Minibinder design against a Kangiellaceae protein serine/threonine phosphatase

Target sequence: MSSLQTSKIQFAMLSHKGMSRQNNDDKVFASAELGLWLLSDGVGGLKQGEQASQYAVEEISKSISKGFNLHNAVHSAHSVIKAYNRHEQEDRGATVVAVQSNGSEYEIAWVGDSRAYLWSQETGDLTQLTEDHTLVQKLVNAGLLEQTEVKNHPKRHVITQCLGIENENQLNIGSLKREWDYGESLLLASDGLYEELSRQEIVAALKLPRDNQAKVEYLVELACKNGGSDNISLMLISSPVTEPKPKKQETPLEKFITKIKTILKIG

Starting binder: RLRLVRFRAYVDDDDDDDPDDDDFVATITLVVPEDVDDDDLEAEVIELFRKLGDDDDVSADLDVKDVDDE

All structures and binding effects described here were computed rather than measured, so they remain predictions, however plausible.

Mutant 1. V67M changed a loop valine near the binder's C-terminus that lay against target D91. The mutant ranked higher and became the working design. Methionine kept that contact, and binder K65 formed a salt bridge with target D91, although binder L2 and L48 lost target D91 and L144, respectively. The longer, flexible side chain may have helped this end settle into the charge pairing.

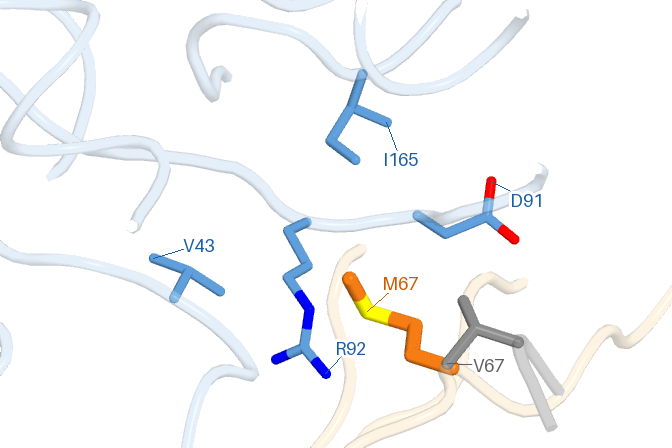
V67M near target V43, D91, R92 and I165, with the old side chain gray, the new one orange and target residues blue. Dashes in these pictures mark polar contacts in a single prediction; the text goes by what most predictions agree on, which may be fewer bonds.

Mutant 2. M67P and D69L altered the binder's tail, where M67 met target D91 and D69 grazed target G44 and L46. The pair ranked lower than the working design. Neither new residue held a steady contact, and binder K65 lost its salt bridge. Proline may have lacked methionine's reach, though the two effects were not separated.

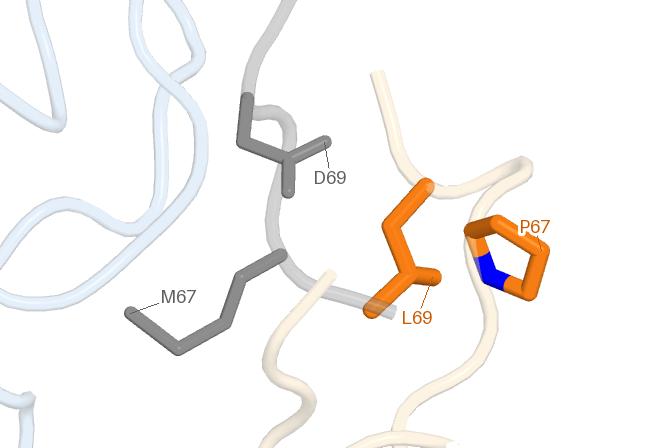
M67P and D69L, with no target residue close enough to show.

Mutant 3. L4M, E44K, K51Q and M67A were combined. In the binder's first strand, L4 had touched target D91 and I165; in its helix, E44 had paired with target K155 and K51 had rested on target A142; M67 had met target D91. This mutant ranked far lower, and no reliable binding arrangement emerged. Placing lysine opposite target K155 plausibly turned attraction into repulsion, but any of the four mutations could have contributed.

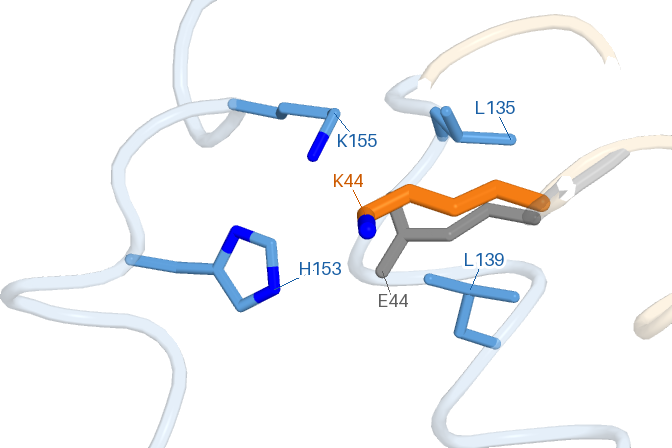
E44K beside target L135, L139, H153 and K155.

Mutant 4. L30V shortened a leucine in the binder's second strand that sat against target V158 and T160. It came with L41I and E44G, at two helix positions contacting target K155, and D69K in the tail. The ranking fell steeply, and the binder could not be placed with confidence. Reduced nonpolar contact and removal of the acidic partner for target K155 were both possible causes.

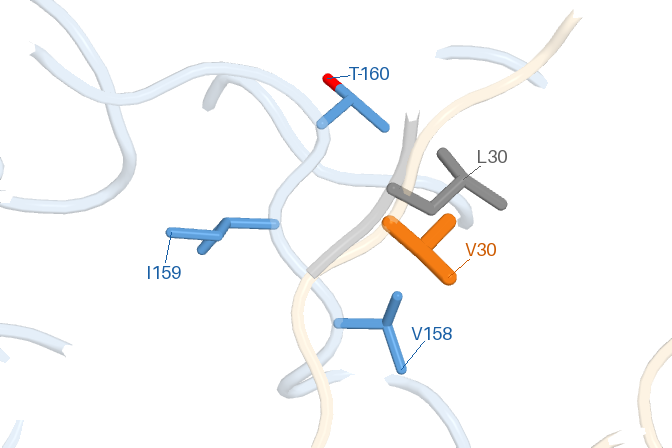
L30V beside target V158, I159 and T160.

Mutant 5. L30Q put a polar amide where leucine had covered target V158 and T160, while E44D shortened the acid paired with target K155. Together they ranked much lower, leaving the binding mode uncertain. Since aspartate kept the negative charge, suspicion fell mainly on glutamine, which is costly to bury without hydrogen-bond partners.

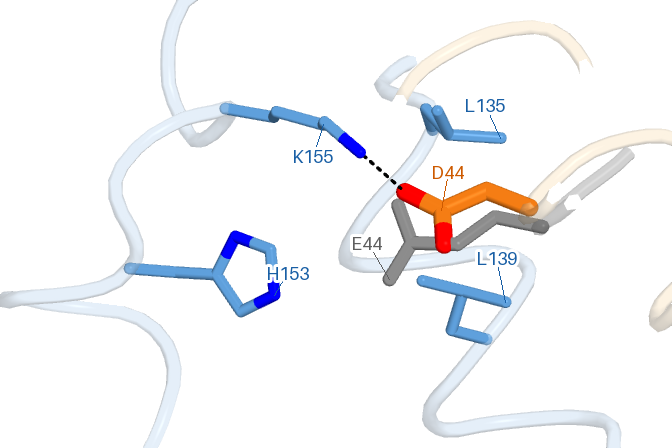
E44D among target L135, L139, H153 and K155.

Mutant 6. L48M replaced a leucine in the binder's helix that leaned on target K138 and L139. This single mutation ranked far lower. Methionine kept both contacts and added target L144, while binder K65 lost its salt bridge with target D91. The local contacts did not explain so large a drop; leucine's branched shape may have seated the helix better.

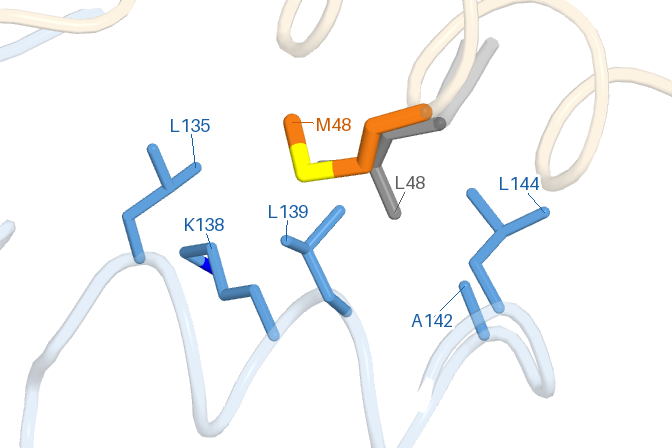
L48M facing target L135, K138, L139, A142 and L144.

Mutant 7. L30Y and D69F introduced aromatic rings where the binder had packed against target V158 and T160 and had brushed target G44 and L46, respectively. The result ranked well below the working design, with no dependable model of the complex. Tyrosine may have been too bulky for the space leucine filled, although phenylalanine's part was unknown.

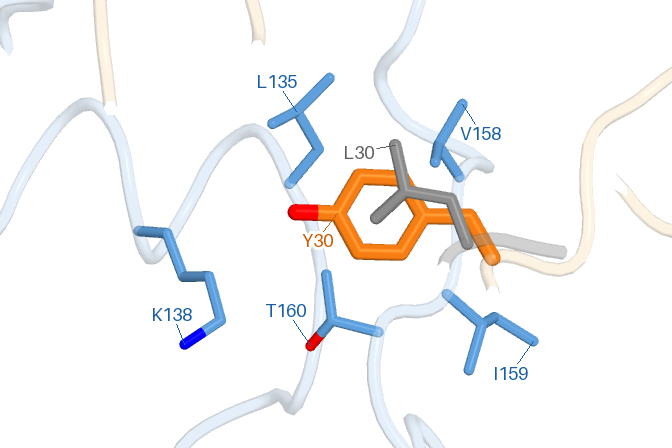
L30Y near target L135, K138, V158, I159 and T160.

Mutant 8. D38V and D69P removed two binder aspartates, one in the helix with no lasting target contact and one in the tail, lightly touching target G44 and L46. The mutant ranked higher and was carried forward. V38 stayed off the interface, P69 just reached target E90, and binder L48 regained target L144. Less negative charge on a very acidic binder, or a stiffer tail, may have helped.

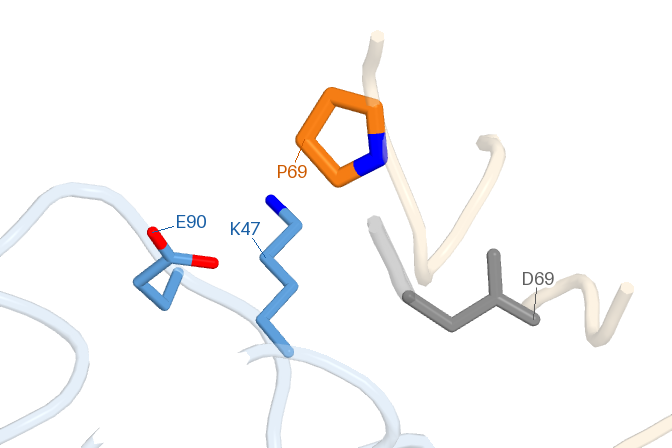
D69P near target K47 and E90.

Mutant 9. D21E, V32A, E44D and E47G were made together. Binder D21 lay in a loop without steady target contact, strand residue V32 touched target V158, and helix residues E44 and E47 met target K155 and L144, respectively. The combination ranked higher, and all four entered the working design. A32 still touched target V158, D44 kept the salt bridge and packed against target L139, and G47 scarcely reached target L144. Binder D68 gained target G45, while binder P33, L41 and V45 each lost a contact. No single mutation could be credited, but the tolerance of E44D here pointed further toward L30Q as the problem in mutant 5.

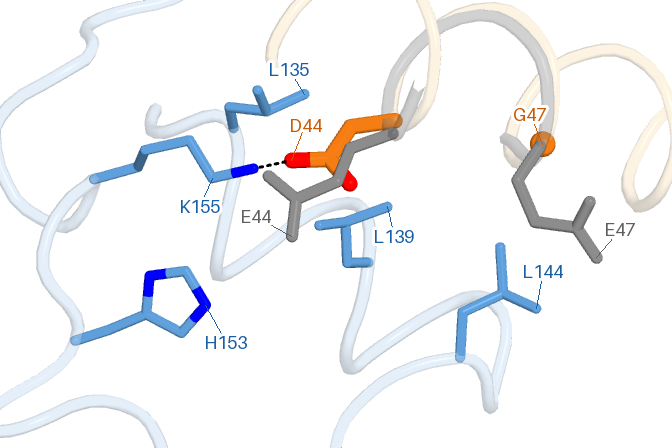
E44D and E47G with target L135, L139, L144, H153 and K155.

Mutant 10. M67Y exchanged the binder methionine, which by then touched target V43, G44 and D91, for tyrosine. It ranked far lower. The ring retained only target D91, binder K65 stopped packing against that residue, and binder D68 left target G45. A rigid ring probably could not follow this surface as methionine did.

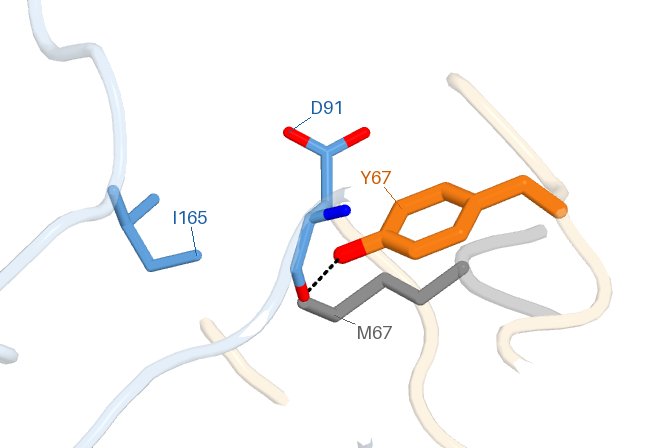
M67Y beside target D91 and I165.

Mutant 11. R8K and T27L changed binder strand residues near target E168, with T27 also making a backbone hydrogen bond to target N169. L48Q and K51E changed the helix, where L48 touched target K138 and K51 lay across target A142 and L144. The set ranked much lower. K8 had no steady contact, L27 lost the hydrogen bond, Q48 kept target K138, and E51 kept only target L144. Binder I28 also lost target K138. A more polar helix face may have suited this largely nonpolar patch poorly, though the strand mutations could have shared the blame.

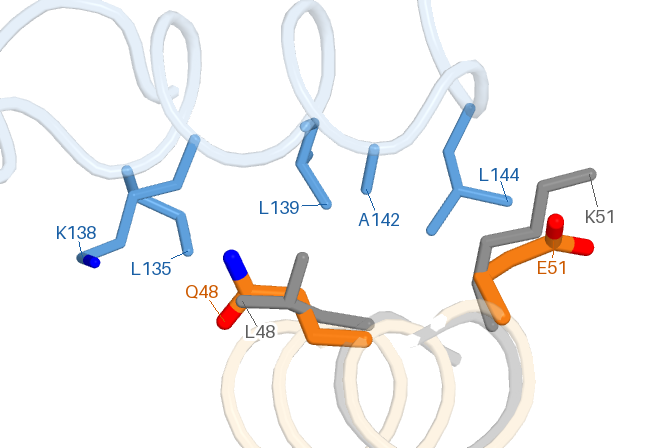
L48Q and K51E opposite target L135, K138, L139, A142 and L144.

Mutant 12. L4I moved the branch point of the binder side chain lying against target D91 and I165. The ranking was about the same, and leucine stayed. Isoleucine kept both contacts, suggesting that either shape fit, while binder D68 came near the like-charged target E90.

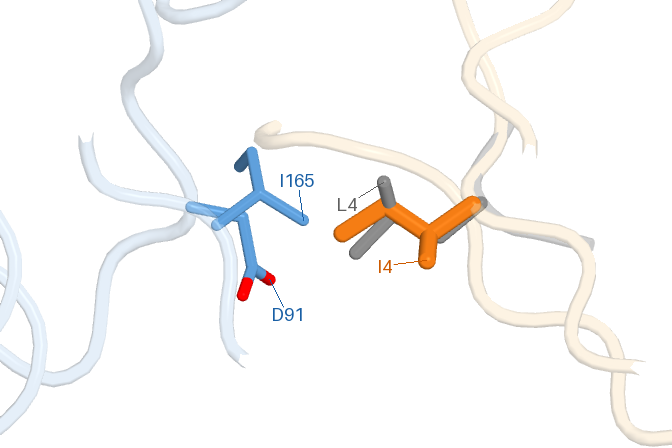
L4I next to target D91 and I165.

Mutant 13. V31W and P33F enlarged two residues in the binder's second strand. V31 had packed against target I159 and hydrogen-bonded to it backbone to backbone, and P33 had touched target H157. This pair ranked far lower. Those contacts survived, and tryptophan also reached target T160, Q161, C162 and I165. However, binder L4, V36 and M67 lost target D91, V158 and V43, respectively. Despite several new contacts, the added bulk may have shifted the binder out of its better fit.

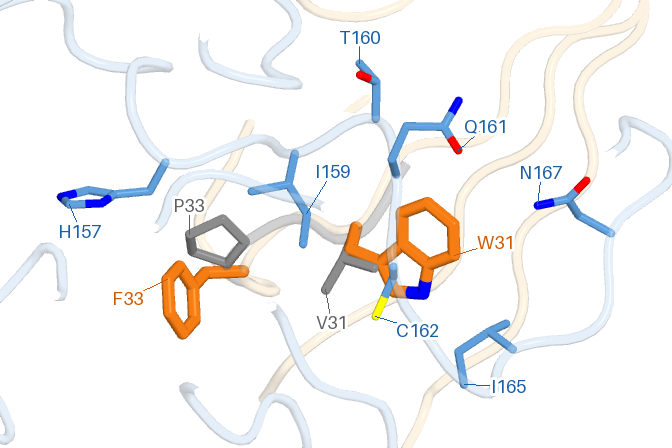
V31W and P33F along target H157, I159, T160, Q161, C162 and I165.

Mutant 14. K65R replaced the lysine in the binder's third strand that both packed against and formed a salt bridge with target D91. It ranked roughly level with the working design and was not adopted. Arginine kept the bridge without the packing, suggesting that the charge mattered more than the shape.

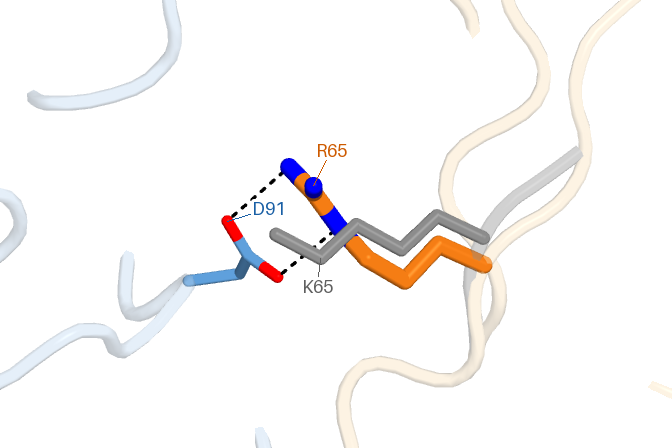
K65R with target D91.

Mutant 15. R6H, T27D, P33L and D68S touched several parts of the binder. R6 had hydrogen-bonded to the backbone of target E166, T27 had contacted target E168 and N169, P33 had met target H157, and D68 had met target G45. The mutant ranked lower. H6 lost its hydrogen bond, L33 made no steady contact, and S68 only grazed target D91. D27 bonded to target N169 but sat near the negative target E168. Charge repulsion and lost contacts, including those of binder V36 with target K155 and V158, probably added up.

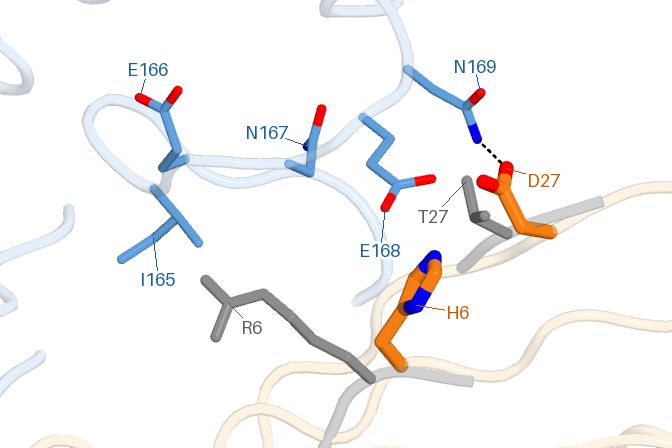
T27D and R6H near target I165, E166, N167, E168 and N169.

Mutant 16. D12P, in a binder loop, and A26G, in the second strand, changed residues with no stable target contact. They ranked higher and joined the working design. Neither new residue engaged the target, and binder D68 stopped packing against target G45. The contacts did not account for the gain, which may have come from the binder's own conformation.

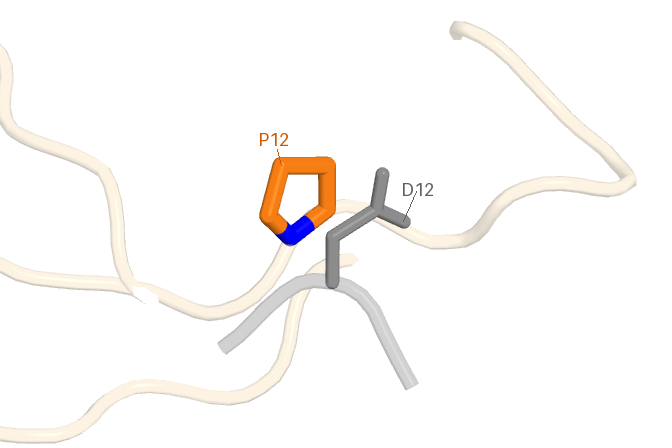
D12P, with no target residue near enough to show.

Mutant 17. L4I was tried again in the updated working design, where leucine still touched target D91 and I165. The ranking barely moved, and the mutation was left out. Isoleucine preserved both contacts, again suggesting an equivalent fit. New hydrogen bonds from binder T27 and T29 to target N169 and N167 brought no evident benefit.

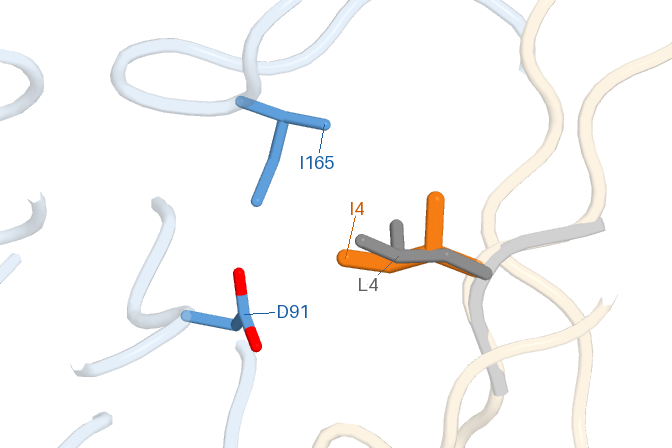
L4I beside target D91 and I165.

The best design was mutant 16, which carried D12P, D21E, A26G, V32A, D38V, E44D, E47G, V67M and D69P. It ranked far higher than the starting binder, and its interface was predicted with confidence.

Final binder: RLRLVRFRAYVPDDDDDDPDEDDFVGTITLVAPEDVDVDDLEADVIGLFRKLGDDDDVSADLDVKDMDPE

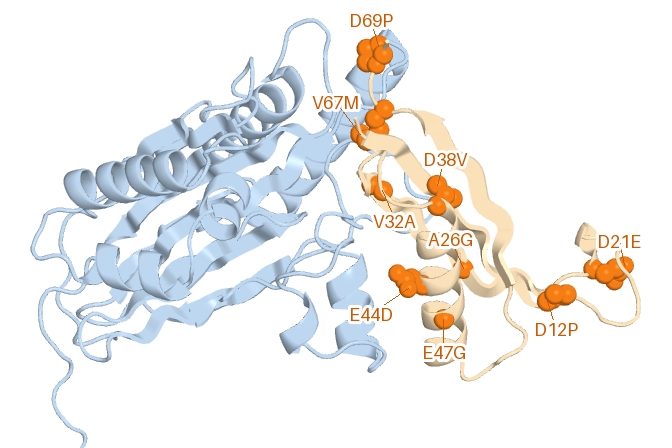
The whole final complex, with the target pale blue, the binder pale orange and side chains that differ from the start as orange spheres.

The predictions favored a binder strand paired with the backbone of target I159 through V31, with L30 over target V158 and T160, P33 against target H157, and T27 bonded to target N169. On the binder's helix, they favored an acid at 44 for target K155, leucine at 48 against target K138, and K51 across target A142 and L144. Around target D91, they favored lysine or arginine at binder position 65, methionine at 67, and leucine or isoleucine at 4, which also covered target I165.

The clearest mutations to avoid were L48M and M67Y, each ranking far lower alone. Replacing binder L30, removing the acid at 44, placing aromatics at 31 and 33, or putting an acid beside target E168 also appeared unfavorable, though only in combinations. Extra contacts did not reliably improve predicted binding, whereas changes away from the interface sometimes did.